A binder for this site on the bacterial 3-deoxy-D-manno-octulosonate 8-phosphate phosphatase faced a mixed chemical problem. Nonpolar leucines, valines and alanines lay among charged glutamates and arginines, spread over helices and loops. Covering the nonpolar groups is generally rewarding, but taking water away from the nearby charges is costly unless they find new partners.

The target sequence was: MPMTMQLPFPDLSRIRLLLVDVDGVLTDGGLYYFAEQDFALRFHVRDGLGLRRAVEAGIIGGVVSGRSSPQVRRRAEELGLEEIHLAVRDKGAVVREILERREIAGEQACFIGDDVVDLPAMALVGLPVAVADAVTEVRRAARLVTRASGGQGAVREVIDLLLAERRNADHPRESQP

The starting design, a 77-residue minibinder, was: GEEEIIDKVYAIYRGLAPLIFLDVNLQIAEKRKNRGKLSEEEFDKIKKEIHKKRLDALEALQKLTISLVKLIEEANQ

Computed backbone of the complex, before any changes:
């Protein structure tokens, strides 16, 4: 587990909110343009199962995207994500509004990003995460960098970690080597 | 070297995040108190916890800053 800990690391078992960027995080950043239609997006099925499992475990899931996309809305809805924020100009403002409305402390929130527009959102959470192929500035700002790249299971990787930490907190003897 | 200095600068940047979200946490607690969801005693406990976390974050930033100065001094030799 890649950890750059120089301050107390947040208690991952207490994460209640998982917000993810879409382009470059749930996808690899690619767009498939068509002559007369909107573009297509490719989502990884492992991220989908991960997000569903996180929601089933009681984690509030959401997407925060600068792009307006019916494909993203459809994907987020089928996975049970309660926070769907599209065409966002200020991701920090959206994350702050979510934290305030849901009365969730910043250290109970995780944001997964890949590019500089994600930095304001990442600054508001106790677990800012960068995908492996995030720009250098974002990777350096994150407390956790995934091994997988965006669109290649990076979100699933984070969720597996969060759920494993919840199980360890419930059964401490099972978490010991 | 230069990479160690850069790494330390970003560690300081990451260490600022608690100062930002602890302010949001306090605002949330104040709203809950004003709505009658927290007693004065419960609110006071939360304030003390936030203050302690803020002091811990500042102490960690102080240590990181001292470490950065040492790295810069070594690079200038």
């Amino acid at each position: 587990m890649p950890m750059t800990m120089q301050l107390p690391f947040p208690d991952l078992s207490r994460i209640r909110l998982l917000l993810v960027d879409v382009d470059g995080v749930l996808t690899d950043g690619g767009l498939y343009y068509f002559a007369e239609q909107d573009f297509a997006l490719r989502f990884h099925v492992r991220d989908g199962l991960g997000l569903r499992r996180a929601v089933e475990a009681g984690i509030i899931g959401g997407v925060v995207s600068g792009r307006s996309s019916p494909q993203v809305r459809r994907r987020a809805e089928e996975l049970g994500l309660e926070e769907i924020h599209l065409a966002v100009r200020d991701k920090g403002a959206v994350v702050r509004e979510i934290l305030e409305r849901r009365e969730i402390a910043g250290e109970q929130a995780c944001f997964i990003g890949d590019d500089v527009v994600d930095l304001p959102a990442m600054a508001l959470v106790g677990l800012p995460v960068a995908v492996a192929d995030a720009v250098t500035e974002v990777r350096r700002a994150a407390r956790l960098v995934t091994r997988a790249s965006g669109g290649q299971g990076a979100v699933r990787e984070v969720i597996d970690l969060l759920l494993a930490e919840r199980r360890n907190a419930d059964h401490p003897r099972e978490s010991q080597p | 070297g230069e990479e160690e200095i850069i790494d330390k600068v970003y560690a300081i940047y990451r260490g600022l995040a608690p100062l930002i979200f602890l302010d949001v946490n306090l605002q949330i607690a104040e709203k809950r108190k004003n709505r009658g969801k927290l007693s004065e005693e419960e609110f006071d406990k939360i304030k003390k916890e936030i203050h302690k976390k803020r002091l811990d974050a500042l102490e960690a930033l102080q240590k990181l800053t001292i470490s950065l100065v040492k790295l810069i001094e070594e690079a200038n030799q």

All structures and effects on binding described here came from a structure prediction model, so they are plausible estimates rather than measurements. In each round, a script edited the best design so far.

Round 1 made the edit Y13I in the binder's first helix, where the tyrosine rested against target A141. The edit was disfavored by the calculation, and the binder could no longer be placed reliably on the target. A shorter, branched side chain may have been a poor substitute for the broad ring.

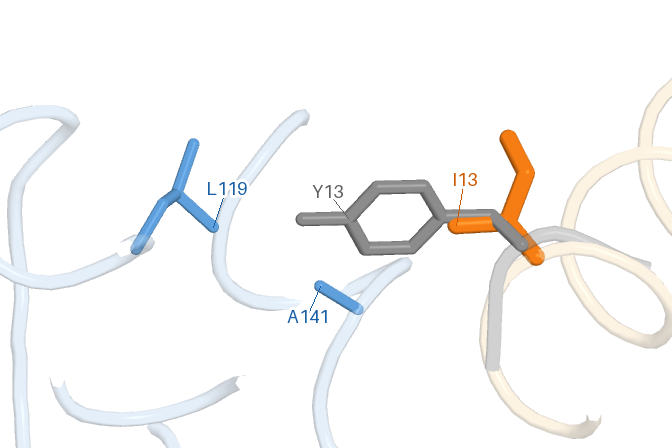
Y13I is shown near target L119 and A141, with the old side chain gray, the new one orange and target residues blue. Throughout, dashed lines are the polar contacts of just the one model drawn; the text follows the consensus of the predictions, so the two can differ.

Round 2 tried Y13A at the same contact with target A141. This was predicted to impair binding and also left the binding geometry uncertain. Both replacements removed the ring and its hydroxyl, suggesting that tyrosine's reach or shape mattered. The starting design stayed.

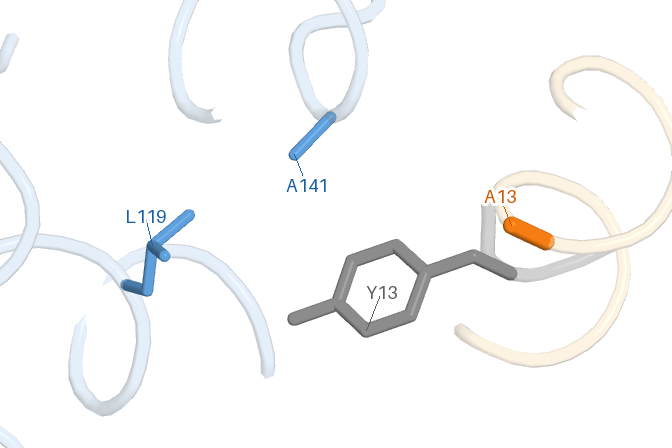
Y13A is shown near target L119 and A141.

Round 3 introduced A60I in the second helix, where the alanine touched target L7. It was predicted to boost binding greatly and was carried forward. The isoleucine lay against both Q6 and L7 in a target loop, probably covering surface that a methyl group could not reach. Binder P18 also gained contact with target L7, and binder I20 with target L124. The gain came even though binder R14 approached the like-charged target R143, binder F21 lost target G126, and binder K31 lost its salt bridge to target E100.

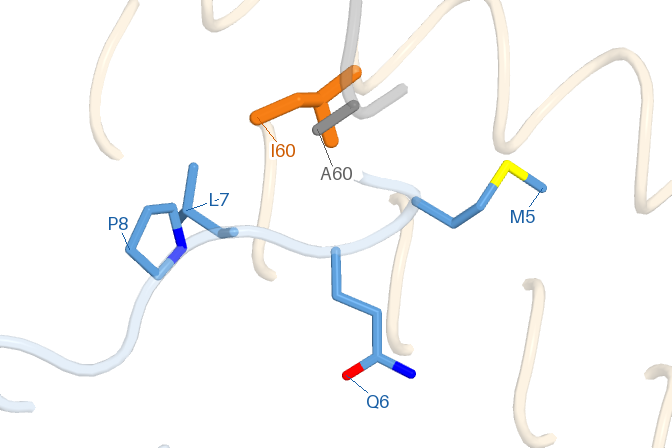
A60I is shown with target M5, Q6, L7 and P8.

Round 4 combined Y10F/D23S in the first helix. Y10 leaned on target R140, while D23 had no consistent target partner. The pair was predicted to diminish binding and was dropped. F10 touched target E137 as well as R140, but binder R14 stopped packing against target R143. This round alone could not assign the cost to either edit.

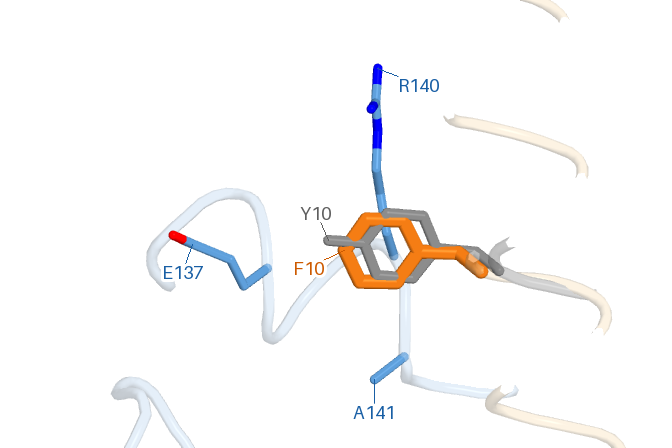
Y10F, from Y10F/D23S, is shown with target E137, R140 and A141.

Round 5 tested Y10F alone, removing the hydroxyl from the ring beside target R140. Predicted binding was essentially unchanged, and the tyrosine was retained. F10 again touched target E137 and R140, so the hydroxyl seemed dispensable. That pointed to D23S as the likely liability in round 4, although its direct contacts offered no explanation.

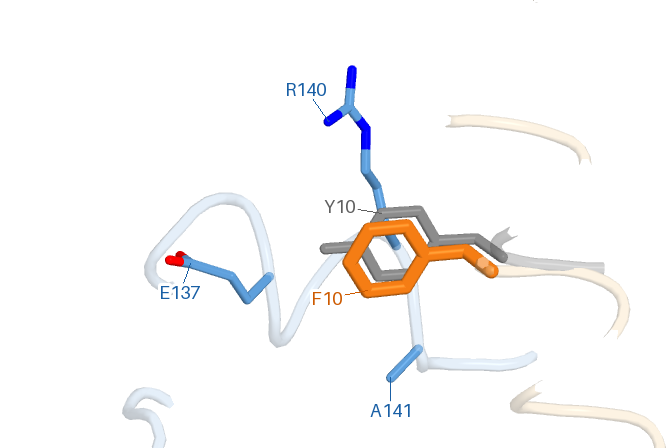
Y10F is shown with target E137, R140 and A141.

Round 6 made R32N in the first helix, where the arginine lay against target E103 and formed a salt bridge with it. The calculation strongly disfavored the edit, which was discarded. No dependable complex emerged. Asparagine is short and neutral, so it presumably supplied neither the reach nor the charge that suited this glutamate.

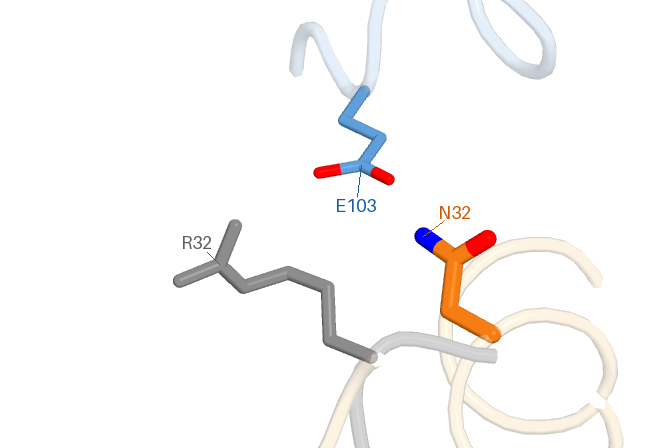
R32N is shown with target E103.

Round 7 tried P18G, replacing a first-helix proline that contacted target L7. It was predicted to impair binding severely, and the proline stayed. The variant's position on the target was uncertain. Proline is unusual within a helix, but here its ring may have provided both nonpolar contact and a local shape that flexible glycine could not hold.

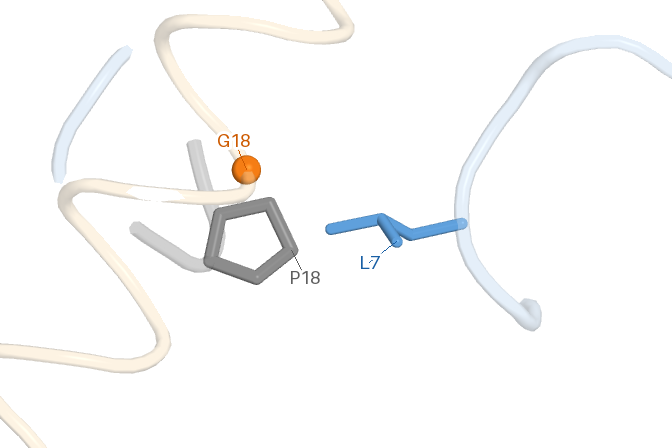
P18G is shown with target L7.

Round 8 introduced A17M in the first helix, where the alanine only grazed target A123 and V125. The edit was predicted to improve binding and joined A60I in the best design so far. The methionine settled against target A123, P128 and A141, and binder F21 regained target G126. A long, flexible, nonpolar side chain apparently filled space that alanine had left open.

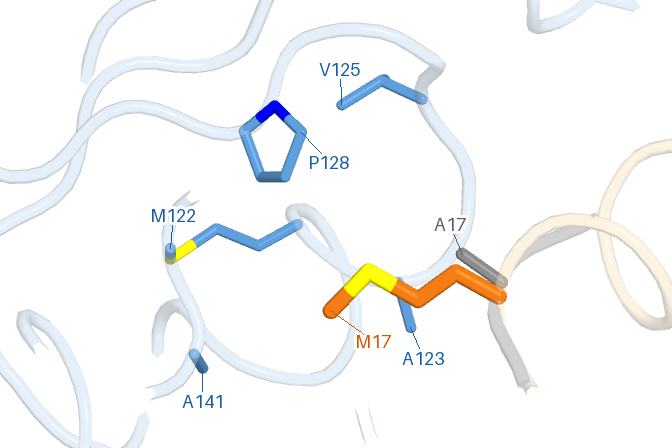
A17M is shown with target M122, A123, V125, P128 and A141.

Round 9 made Q27E at a first-helix glutamine in marginal contact with target R96 and E100. It was disfavored by the calculation and set aside. The new carboxylate sat near target E100, and repulsion between the two probably outweighed any attraction to target R96.

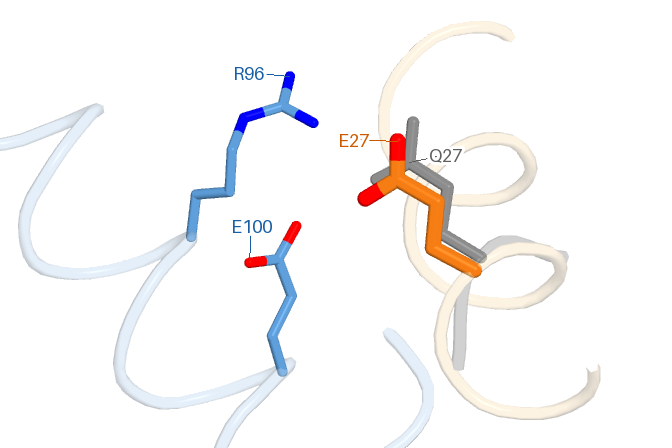
Q27E is shown with target R96 and E100.

Round 10 paired F21M/L64N. F21, in the first helix, lay across target G106, E107, L124, V125 and G126, while L64, in the second, just brushed target M5. The pair was predicted to diminish binding sharply and was not kept. M21 held the ring's contacts except target G126, and binder I60 lost target L7. New contacts from binder D7, M17 and Q27 to target R140, M122 and R96, respectively, did not compensate. Poorer nonpolar packing was a plausible cause, but the two edits could not be separated here.

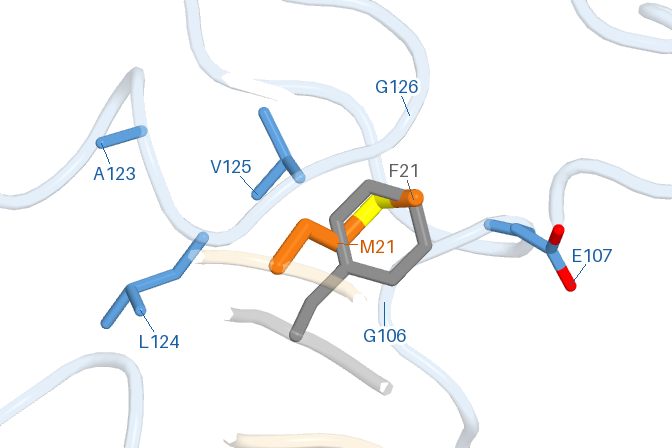
F21M, from F21M/L64N, is shown with target G106, E107, A123, L124, V125 and G126.

Round 11 combined I6L/N25M in the first helix. I6 touched target R140, while N25 rested on target A105 and hydrogen-bonded to target E107 and the backbone of target G106. The variant was heavily disfavored by the calculation and dropped, with no trustworthy binding arrangement. Methionine cannot reproduce an amide's hydrogen bonds, which offered a likely reason, though the altered branching at binder position 6 could also have contributed.

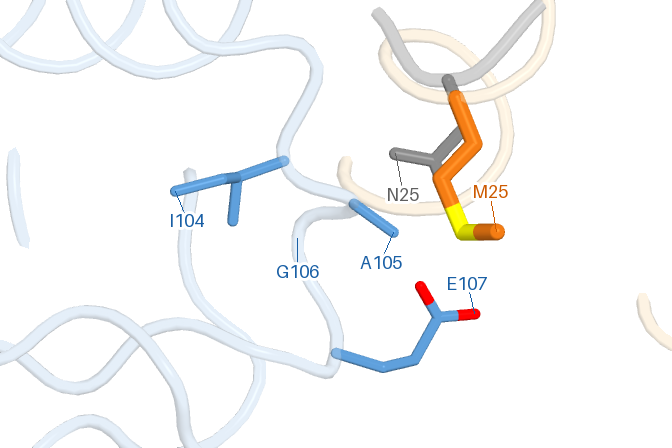
N25M is shown with target I104, A105, G106 and E107, with the variant laid onto the earlier design's pose.

Round 12 tried F21N/L64F, changing the ring that spanned target G106, E107 and L124 through G126, and the leucine at the edge of target M5. Binding was predicted to be greatly impaired, and neither edit was kept. The model could not settle on a complex. A small polar amide probably covered the ring's patch poorly, but the added bulk at binder position 64 was not tested separately.

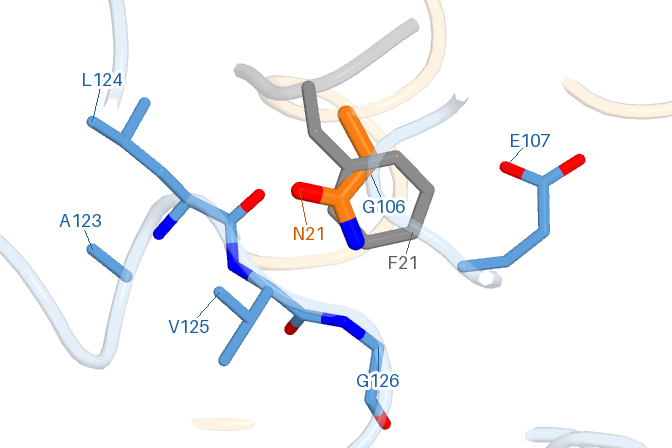
F21N is shown with target G106, E107, A123, L124, V125 and G126.

Round 13 made E4Q/A57L. E4, in the first helix, had no lasting target contact, and A57, in the second, skimmed target L7. The calculation was about indifferent, so the best design so far stood. Q4 still lacked a partner, and L57 still only skimmed target L7. Binder K31 recovered its salt bridge with target E100, while binder M17 lost target P128. The larger side chain seemed to find no additional surface to cover.

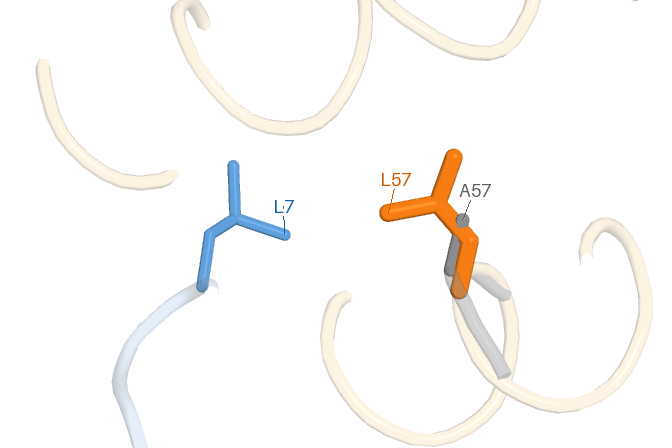
A57L is shown with target L7.

Round 14 tested F21M alone, at the ring covering target G106, E107 and L124 through G126. It was predicted to diminish binding, and the phenylalanine remained. M21 again missed target G126. Among other shifts, binder D7 gained a salt bridge to target R140, while binder I6 and I28 lost target R140 and E103, respectively. A flat ring probably fitted this patch better than a flexible chain or a small amide. The loss was milder than in round 10, suggesting that L64N had added a cost there.

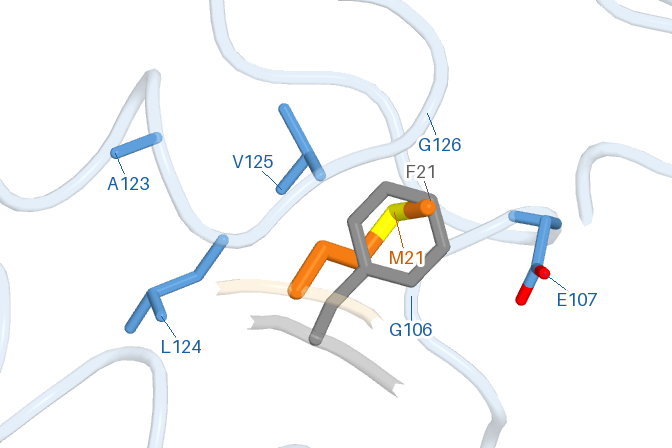
F21M is shown with target G106, E107, A123, L124, V125 and G126.

Round 15 combined G15A/K63A. G15, in the first helix, made only glancing contact with target L7, and K63, in the second, lay against target M5. The pair was favored by the calculation and carried forward. Each alanine kept its predecessor's contact, and binder I60 picked up packing against target Q6, as it had in round 3. These contacts explained little. Alanine favors helices, especially compared with glycine, so a steadier helix was a possible reason, but neither edit could be credited alone.

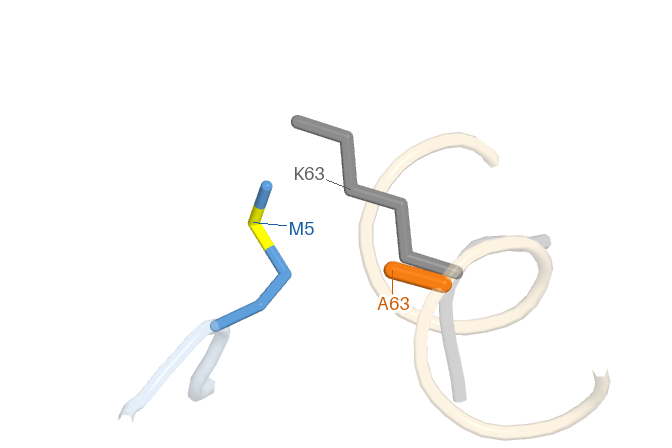
K63A is shown with target M5.

The best design overall carried G15A/A17M/A60I/K63A and was predicted to bind far better than the start, with a confidently modelled interface.

Its sequence was: GEEEIIDKVYAIYRALMPLIFLDVNLQIAEKRKNRGKLSEEEFDKIKKEIHKKRLDALEILQALTISLVKLIEEANQ

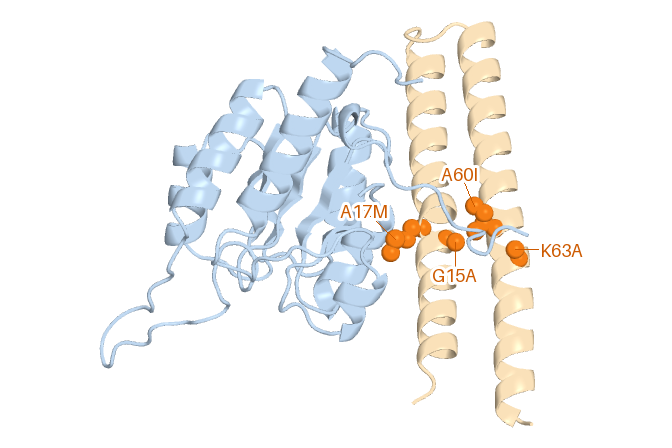
The whole final complex is shown with the target pale blue, the binder pale orange and the side chains that differ from the start as orange spheres.

Taken together, the predictions favored a nonpolar center along the binder's first helix. That meant a tyrosine at 13 against target A141, a long nonpolar side chain at 17 reaching target A123 and P128, proline at 18 beside target L7, and an aromatic ring at 21 across target G106, E107 and L124 through G126. On the second helix, they favored a larger nonpolar residue at 60 against target M5, Q6 and L7, which gave the largest predicted gain. Alanines at binder positions 15 and 63 were favored together, and either tyrosine or phenylalanine served at 10.

Around that center, the predictions favored matched polar chemistry. Binder position 32 called for a long, positive side chain facing target E103, which binder R35 and K37 also engaged. The hydrogen-bonding amide at 25 appeared worth preserving, as did the leucine at 64, though both were changed only alongside other edits. The calculations argued against replacing the rings at binder positions 13, 18 and 21, shortening and neutralizing 32, or placing a negative charge at 27 beside target E100. Added bulk was favored where it reached more of the target's surface.